Client: A lone tyrosine sits among the acidic and hydrophobic side chains of this site. The target is the pentacotripeptide-repeat region of a PRORP domain-containing protein from fabids, and the starting design is a 94-residue minibinder.

Target: MPCLIRFNKKMDNMKVHPDEITYNTLMQGYCREGKVEEARKLLDEMKRRGIKPDHISYNTIISGYSKRGDMKDAFRVRDEMMTTGFDPTILTYNALIQGLCKNREGEHAEELLKEMVSKGITPDDSTYLSIIEAMEKVDDLEENVDK

Starting design: PPPRPRRARAAARRRIFERFFEEYLRLRREARRQSRGHSPEVREALRQFRAAMREYVEALQKNPDGSPDLDPPLRPIIEELEEVKQKLRKLLAQ

Here is the predicted structure of the unmutated complex.
């Protein structure tokens, strides 16, 4: 840990303040490694330093939780995003829908698709393909269970 | 000079898909309500509907600009979508 401590002290001594791009890049790296909780800590540090999270900040964490199937946490971060004043975007909906689909919650994904459309956000091809695949997997699973 | 209809064509193609997608979800929900998800004919028709919708979306991905060159490849896919929709309606009717 001496290298990390020295790096952090060097950054502070030079008055080099990480910006939102720096934090978003670090959060994306942690999420790629499956360390979503570490990325969450960076989001909180970002706020403590007075650097406002943006759509990229929230969507990165939402996508991280969604890829792990942690949909309760993904929706909790989505709600935090909205409370802070950021509306869900097509990226937000796609991440949530993909996570729901991986959890075989295709009906919930359909509900989110309707919400997306009702808010004027046009679903893209990946959104529709994800839901089609999820419905196929649910149907295939039910056939195998009946065997 | 006439307006460029490419955006309108791309939008119309997406609306056609959206109508089939909504109908697929409605018919799938109806099949499950009737407990007919195990019927071989219903299962196959749903599979055919999904495959045709996938083909349609994949064709749109190859031509996002709304070029008229996509109309001939889309026509047989639309015909299949209509046929499988009607087949499902008949299967689920009493």
């Amino acid at each position: 840990m001496p290298c990390l401590i020295r790096f952090n002290k060097k950054m502070d001594n030079m008055k080099v303040h990480p910006d939102e791009i720096t934090y978003n890049t670090l959060m994306q790296g942690y999420c790629r490694e499956g360390k979503v909780e570490e990325a969450r800590k960076l989001l909180d540090e970002m706020k403590r330093r007075g650097i406002k999270p943006d759509h990229i900040s929230y969507n990165t964490i939402i996508s991280g939780y969604s890829k792990r199937g942690d949909m309760k946490d993904a929706f909790r971060v989505r709600d935090e995003m909205m409370t802070t004043g950021f509306d869900p975007t097509i990226l937000t909906y796609n991440a949530l829908i993909q996570g729901l689909c991986k959890n075989r919650e295709g009906e919930h994904a359909e509900e989110l698709l309707k919400e997306m459309v009702s808010k004027g956000i046009t679903p893209d091809d990946s959104t529709y393909l994800s839901i089609i695949e999820a419905m196929e997997k649910v149907d295939d699973l039910e056939e195998n269970v009946d065997k | 000079p006439p307006p460029r209809p490419r955006r309108a064509r791309a939008a119309a193609r997406r609306r056609i898909f959206e109508r089939f997608f909504e109908e697929y979800l409605r018919l799938r929900r109806e099949a499950r309500r009737q407990s007919r998800g195990h019927s071989p004919e219903v299962r196959e028709a749903l599979r055919q509907f999904r495959a045709a919708m996938r083909e349609y979306v994949e064709a749109l991905q190859k031509n996002p600009d709304g070029s008229p060159d996509l109309d001939p490849p889309l026509r047989p896919i639309i015909e299949e979508l209509e046929e499988v929709k009607q087949k499902l309606r008949k299967l689920l009717a009493q």

Consultant: That tyrosine is Y128, and the binder faces the site with two helices and their connecting loop. Every residue we discuss numbered above 100 is the target's; the rest are the binder's. All structures and binding outcomes here are computed, not measured.

Client: Round one combines R28L, R29E and R50F. On helix 1, R28 forms salt bridges with E107 and D139 and touches M135, while R29 pairs with E110 near K114. On helix 2, R50 lies against I132 and E136 and bridges to D139. What do these substitutions do to binding?

Consultant: They weaken predicted binding greatly, and no reliable pose emerges. Removing three positive charges and adding a negative one probably suits this acidic surface badly, though no single substitution can be blamed.

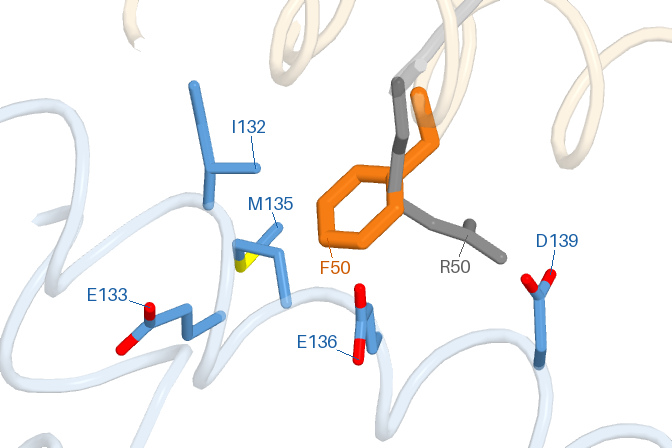
R50F near target I132, E136 and D139, with the old side chain gray, the new one orange and target residues blue, as in all close-ups. Dashes in these pictures mark polar contacts in a single prediction; the discussion ignores those that don't recur across predictions.

Client: On helix 2, R54 pairs with E136. Does R54K favour binding or disfavour it?

Consultant: Neither, the prediction suggests, so the start remains the baseline. Lysine keeps the salt bridge and also touches L129 and I132. Either positive side chain seems to serve.

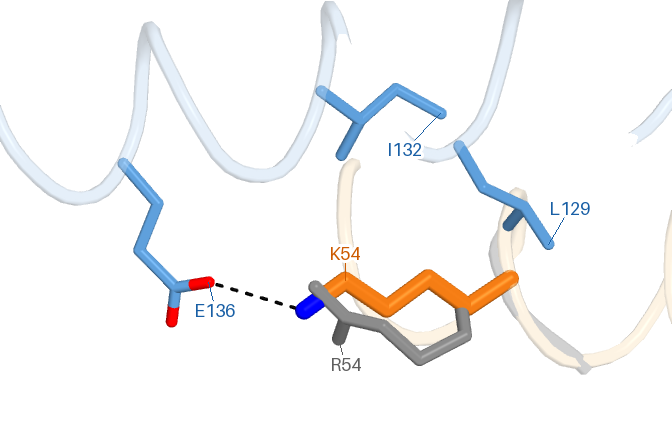
R54K with target L129, I132 and E136.

Client: What verdict would you give R28Y alone, replacing the arginine that reaches E107, M135 and D139?

Consultant: Unfavourable; predicted binding goes down. Tyrosine keeps only the M135 contact. New contacts elsewhere, including Y24 with M135 and R47 with E143, apparently cannot make up for the lost salt bridges.

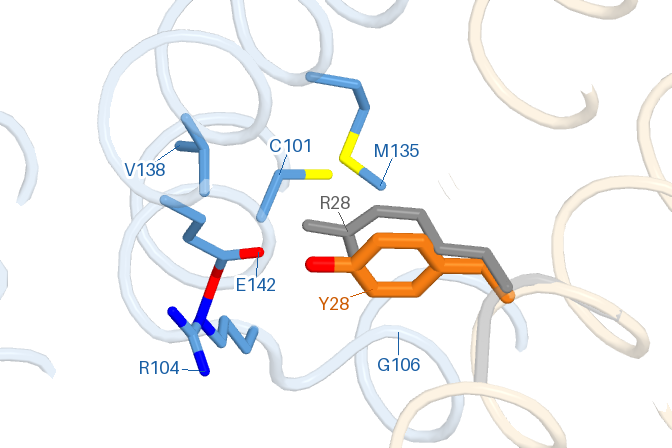
R28Y near target M135, V138 and E142, with the old binder laid onto the new pose.

Client: Next come R28N, R50N and Q61N. Both arginines bridge to D139, and Q61, on helix 2, rests against D125. How does binding respond?

Consultant: It is predicted to weaken. N28 hardly reaches M135 or D139, N50 hydrogen-bonds to the backbone of I132, and N61 still meets D125. Short, neutral side chains leave D139 without either arginine, a plausible cause.

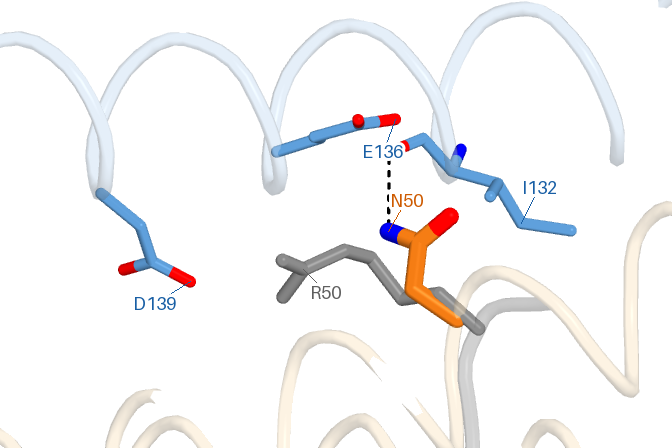
R50N with target I132, E136 and D139.

Client: In the loop, H38 hydrogen-bonds to D146. On helix 2, R54 pairs with E136 and V57 touches D125 and L129. Do H38R, R54K and V57L together favour binding?

Consultant: They do in the prediction, and all three enter the baseline. R38 only grazes D146, K54 behaves as before, and L57 keeps valine's partners. R43 switches its salt bridge from E143 to D146, while R47 picks up E143. Since R54K alone is neutral, the extra positive charge or the larger leucine may be responsible, but we cannot separate them.

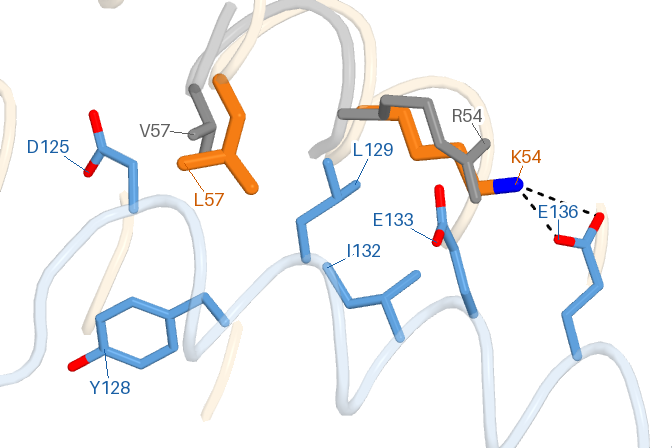
R54K and V57L with target D125, L129, I132 and E136.

Client: What is your verdict on R14F, R28V and R50K? R14, on helix 1, pairs with D125; R28 and R50 both bridge to D139 and lie against M135 and I132, respectively.

Consultant: Strongly unfavourable; modelled binding drops and the pose shifts. F14 meets Y128, V28 keeps M135, and K50 pairs with E133 and E136. R32 trades D139 and E142 for E107, and R43 loses D146. The charge network seems broadly disrupted.

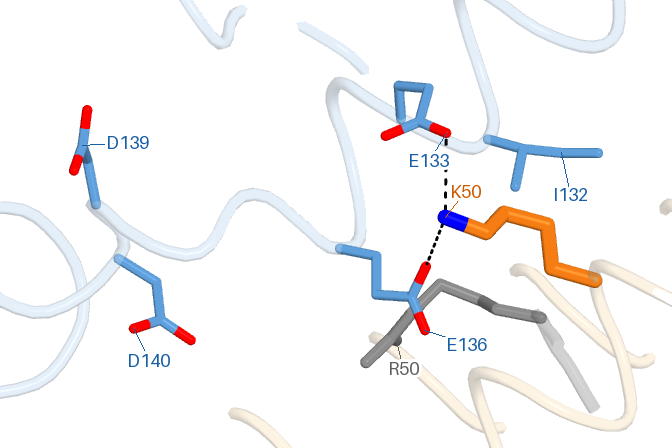
R50K with target I132, E133, E136 and D139.

Client: Y24, on helix 1, just brushes M135 and D139. What does Y24F do?

Consultant: Nothing notable; predicted binding holds steady, and the baseline keeps tyrosine. Phenylalanine still skims M135, so the hydroxyl appears to contribute little.

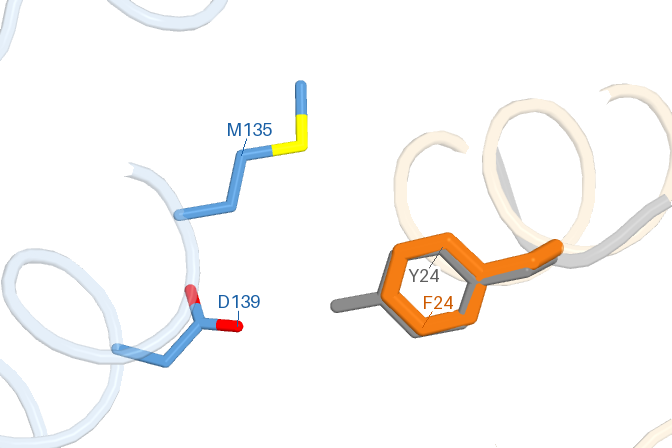
Y24F with target M135 and D139.

Client: R50 lies against I132 and E136 and bridges to D139. Does R50I favour binding or disfavour it?

Consultant: It favours predicted binding and joins the baseline. Isoleucine keeps I132 and E136 without the salt bridge, while K54 loses touch with I132. A compact hydrophobic group may cover I132 better, with R28 and R32 still serving D139. The earlier substitutions at 50 all came with a loss of R28, so they say little about this position.

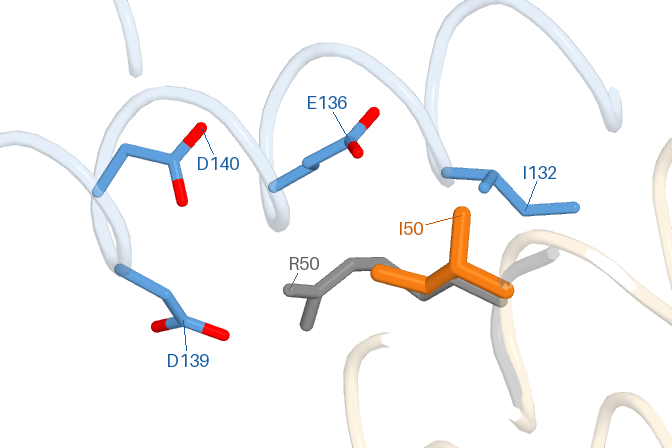
R50I with target I132, E136 and D139.

Client: F17, on helix 1, sits against Y128; R38 now pairs with D146, and K54 with E136. How would you judge F17I, R38N and K54R?

Consultant: Very unfavourable; computed binding falls sharply. Neither I17 nor N38 holds a steady contact, and R32 loses D139. R54 keeps E136 and served as well as lysine earlier, so suspicion falls on the other two substitutions.

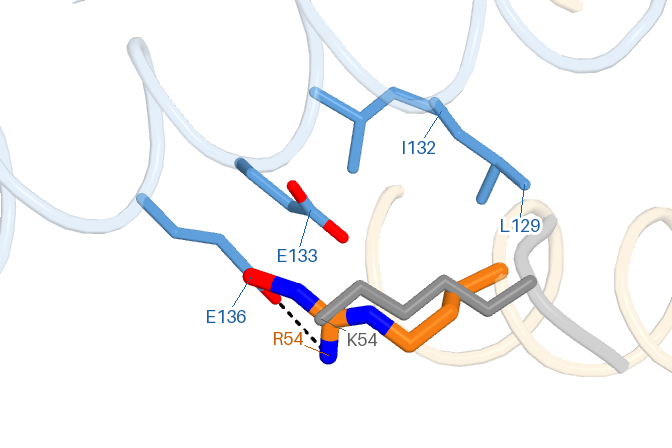
K54R with target L129, I132, E133 and E136.

Client: What does F17Y do to binding, given phenylalanine's contact with Y128?

Consultant: It weakens it in the model. Tyrosine still meets Y128, and R47 gains a salt bridge with D140, so the contacts don't explain the loss. Perhaps the hydroxyl is costly to bury.

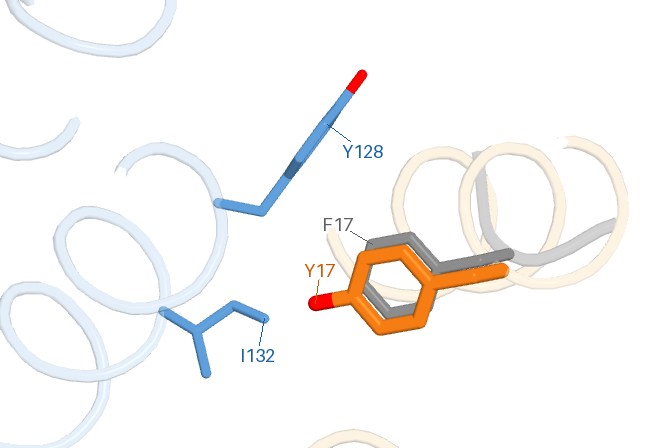
F17Y with target Y128 and I132.

Client: Now F17L, R43K and R47N. F17 touches Y128; on helix 2, R43 lies against E143 and pairs with D146, while R47 pairs with E143. Do they help or hurt?

Consultant: They hurt predicted binding badly. L17 and N47 have no lasting partner, and K43 pairs with E143 instead of D146. Like isoleucine, leucine fails to hold Y128, suggesting that a ring is needed to reach it, though the lost charge may matter too.

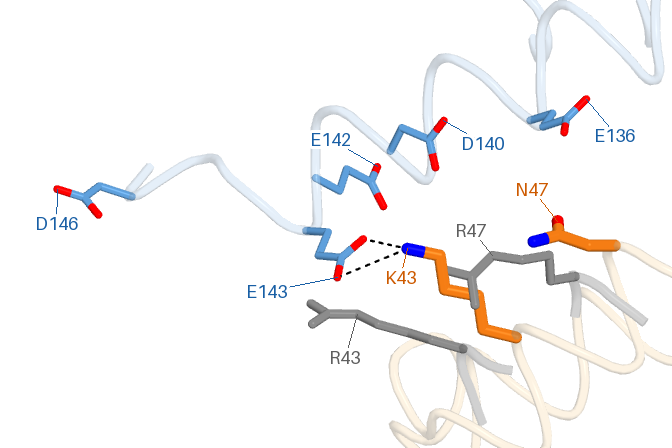
R43K and R47N with target D140, E143 and D146.

Client: What verdict would you give R38K, where the loop arginine pairs with D146?

Consultant: Neutral; predicted binding is flat, and arginine stays. Lysine scarcely reaches D146, while R47 gains D140. The loop's salt bridge may be dispensable, at least while its positive charge remains.

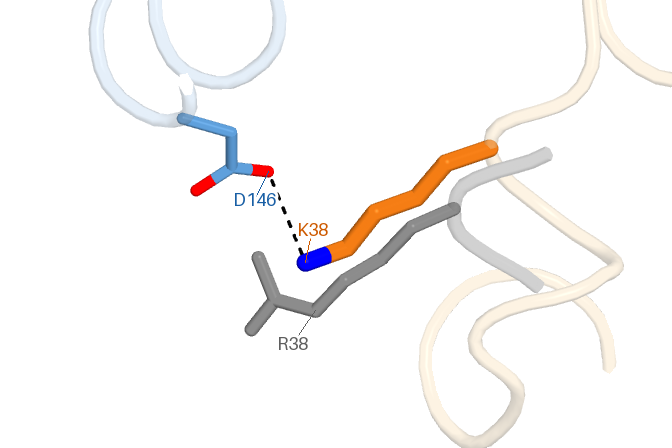
R38K with target D146.

Client: On helix 1, E18 hydrogen-bonds to Y128 and Y24 brushes M135 and D139. L57 rests on D125 and L129. What do E18D, Y24F and L57F do?

Consultant: They reduce expected binding. The shorter D18 hardly reaches Y128, F24 skims M135, and F57 keeps leucine's partners. Y24F is neutral alone, which points to the lost hydrogen bond, the bulkier ring at 57, or both.

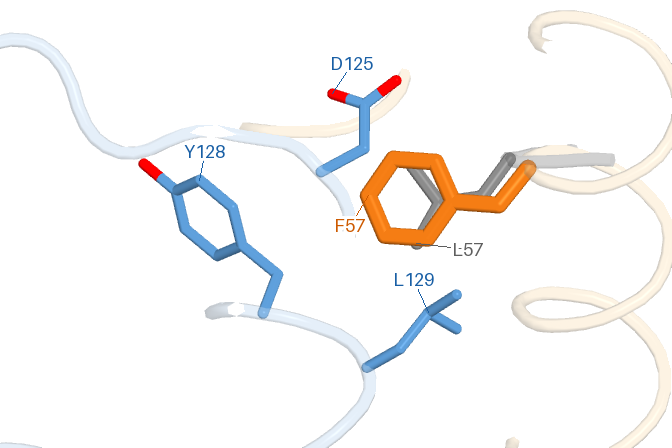
L57F with target D125, Y128 and L129.

Client: L25, within helix 1, lies against E110. Does L25P favour binding or disfavour it?

Consultant: The prediction strongly disfavours it. Proline touches E110 and M135, and Y24 engages M135 and D139, but F21 loses L113. Proline lacks the backbone hydrogen a helix needs, so it probably distorts this stretch.

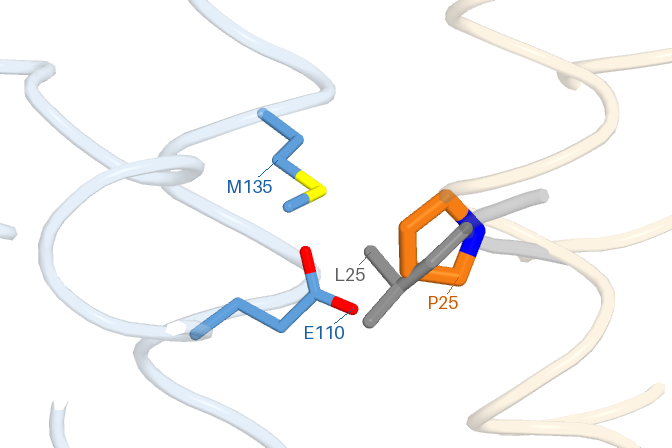
L25P with target E110 and M135.

Client: And your verdict on K54D, at the lysine paired with E136?

Consultant: Very unfavourable; predicted binding plunges, with no dependable pose. Aspartate would put a negative charge near E133 and E136, and repulsion would explain why it fares so differently from lysine and arginine.

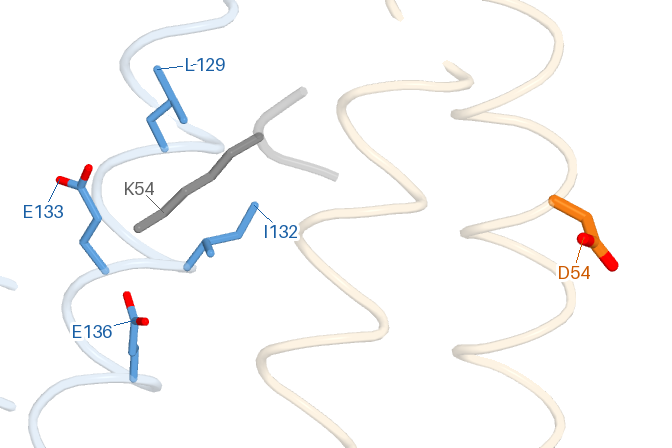
K54D near target E133 and E136, with the variant laid onto the earlier design's pose.

Client: R47 forms a salt bridge with E143. What does R47Y do to binding?

Consultant: It weakens modelled binding severely. Tyrosine loses E143 and merely grazes E136. With D140 also nearby, this position probably needs a positive charge, which the asparagine tried earlier lacks too.

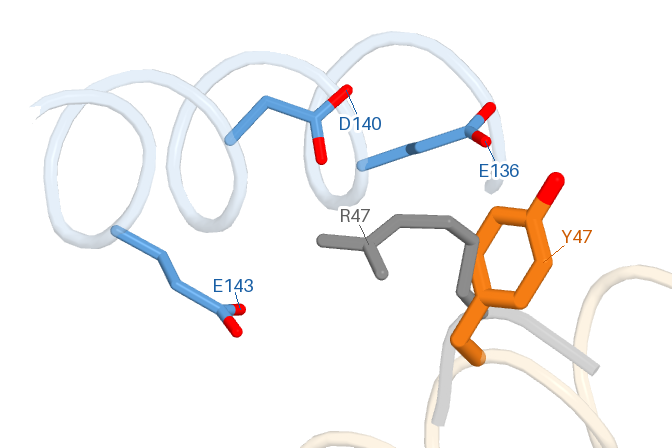
R47Y with target E136, D140 and E143.

Client: Back to L25 and its contact with E110. Does L25V favour binding?

Consultant: Yes, according to the prediction, and it enters the baseline. Valine touches both E110 and M135, and F21 adds E110 while keeping L113. Proline also reaches M135, so that contact alone isn't the explanation. A smaller side chain may let the helix settle closer, provided its backbone stays intact.

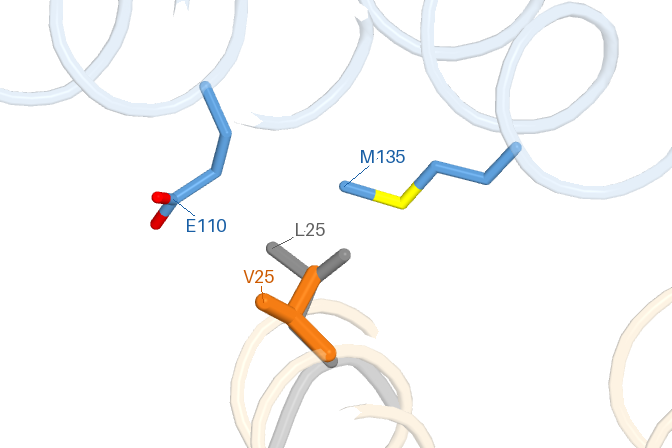
L25V with target E110 and M135.

Client: R28 bridges to E107 and D139 and lies against M135. What verdict would you give R28K?

Consultant: Strongly unfavourable; predicted binding goes far down. Lysine keeps M135 and D139 but misses E107, which R32 picks up. R43 swaps D146 for E143, and R47 loses its salt bridge. Charge alone seems insufficient: arginine's longer reach and broad guanidinium group can probably span acids that lysine cannot.

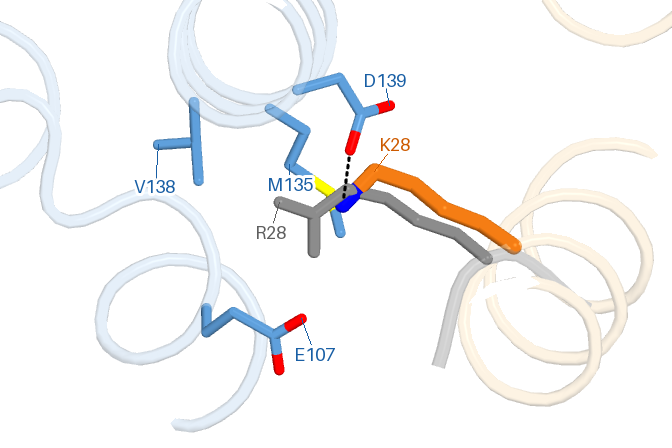
R28K with target E107, M135 and D139.

Client: Which design is best overall?

Consultant: The one carrying L25V, H38R, R50I, R54K and V57L. Its predicted binding is far better than the start's, and its modelled interface is confident.

Final design: PPPRPRRARAAARRRIFERFFEEYVRLRREARRQSRGRSPEVREALRQFIAAMKEYLEALQKNPDGSPDLDPPLRPIIEELEEVKQKLRKLLAQ

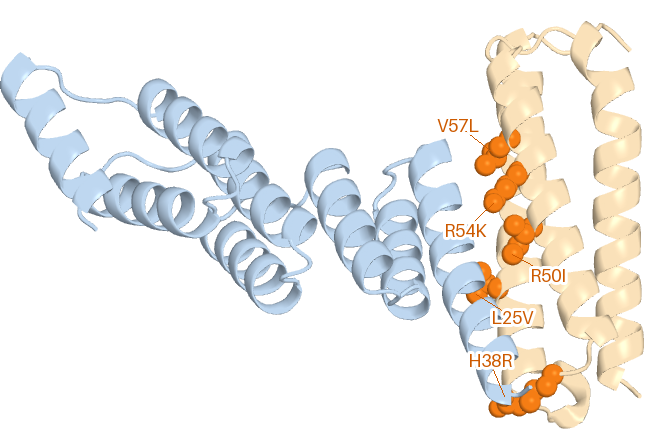
The whole final complex, with the target pale blue, the binder pale orange and side chains that differ from the start as orange spheres.

Client: So what does this target want from a binder?

Consultant: The predictions favour a hydrophobic centre bordered by positive charges. In the centre, F17 meets Y128, and F21, never varied, covers L113, Y128, I131 and I132. Valine suits position 25 beside M135, and isoleucine suits 50, sharing I132 with M53. Leucine at 57 meets L129, though its own contribution is untested.

Around that centre, they favour arginine specifically at 28, for E107 and D139, arginine at 47 for E143, and lysine or arginine at 54 for E136. R14, R32 and R43 add salt bridges whose individual worth is unknown. Position 38 accepts arginine or lysine, and 24 accepts tyrosine or phenylalanine.

They argue against replacing R28 even with lysine, an acid at 54, tyrosine at 17 or 47, and proline at 25.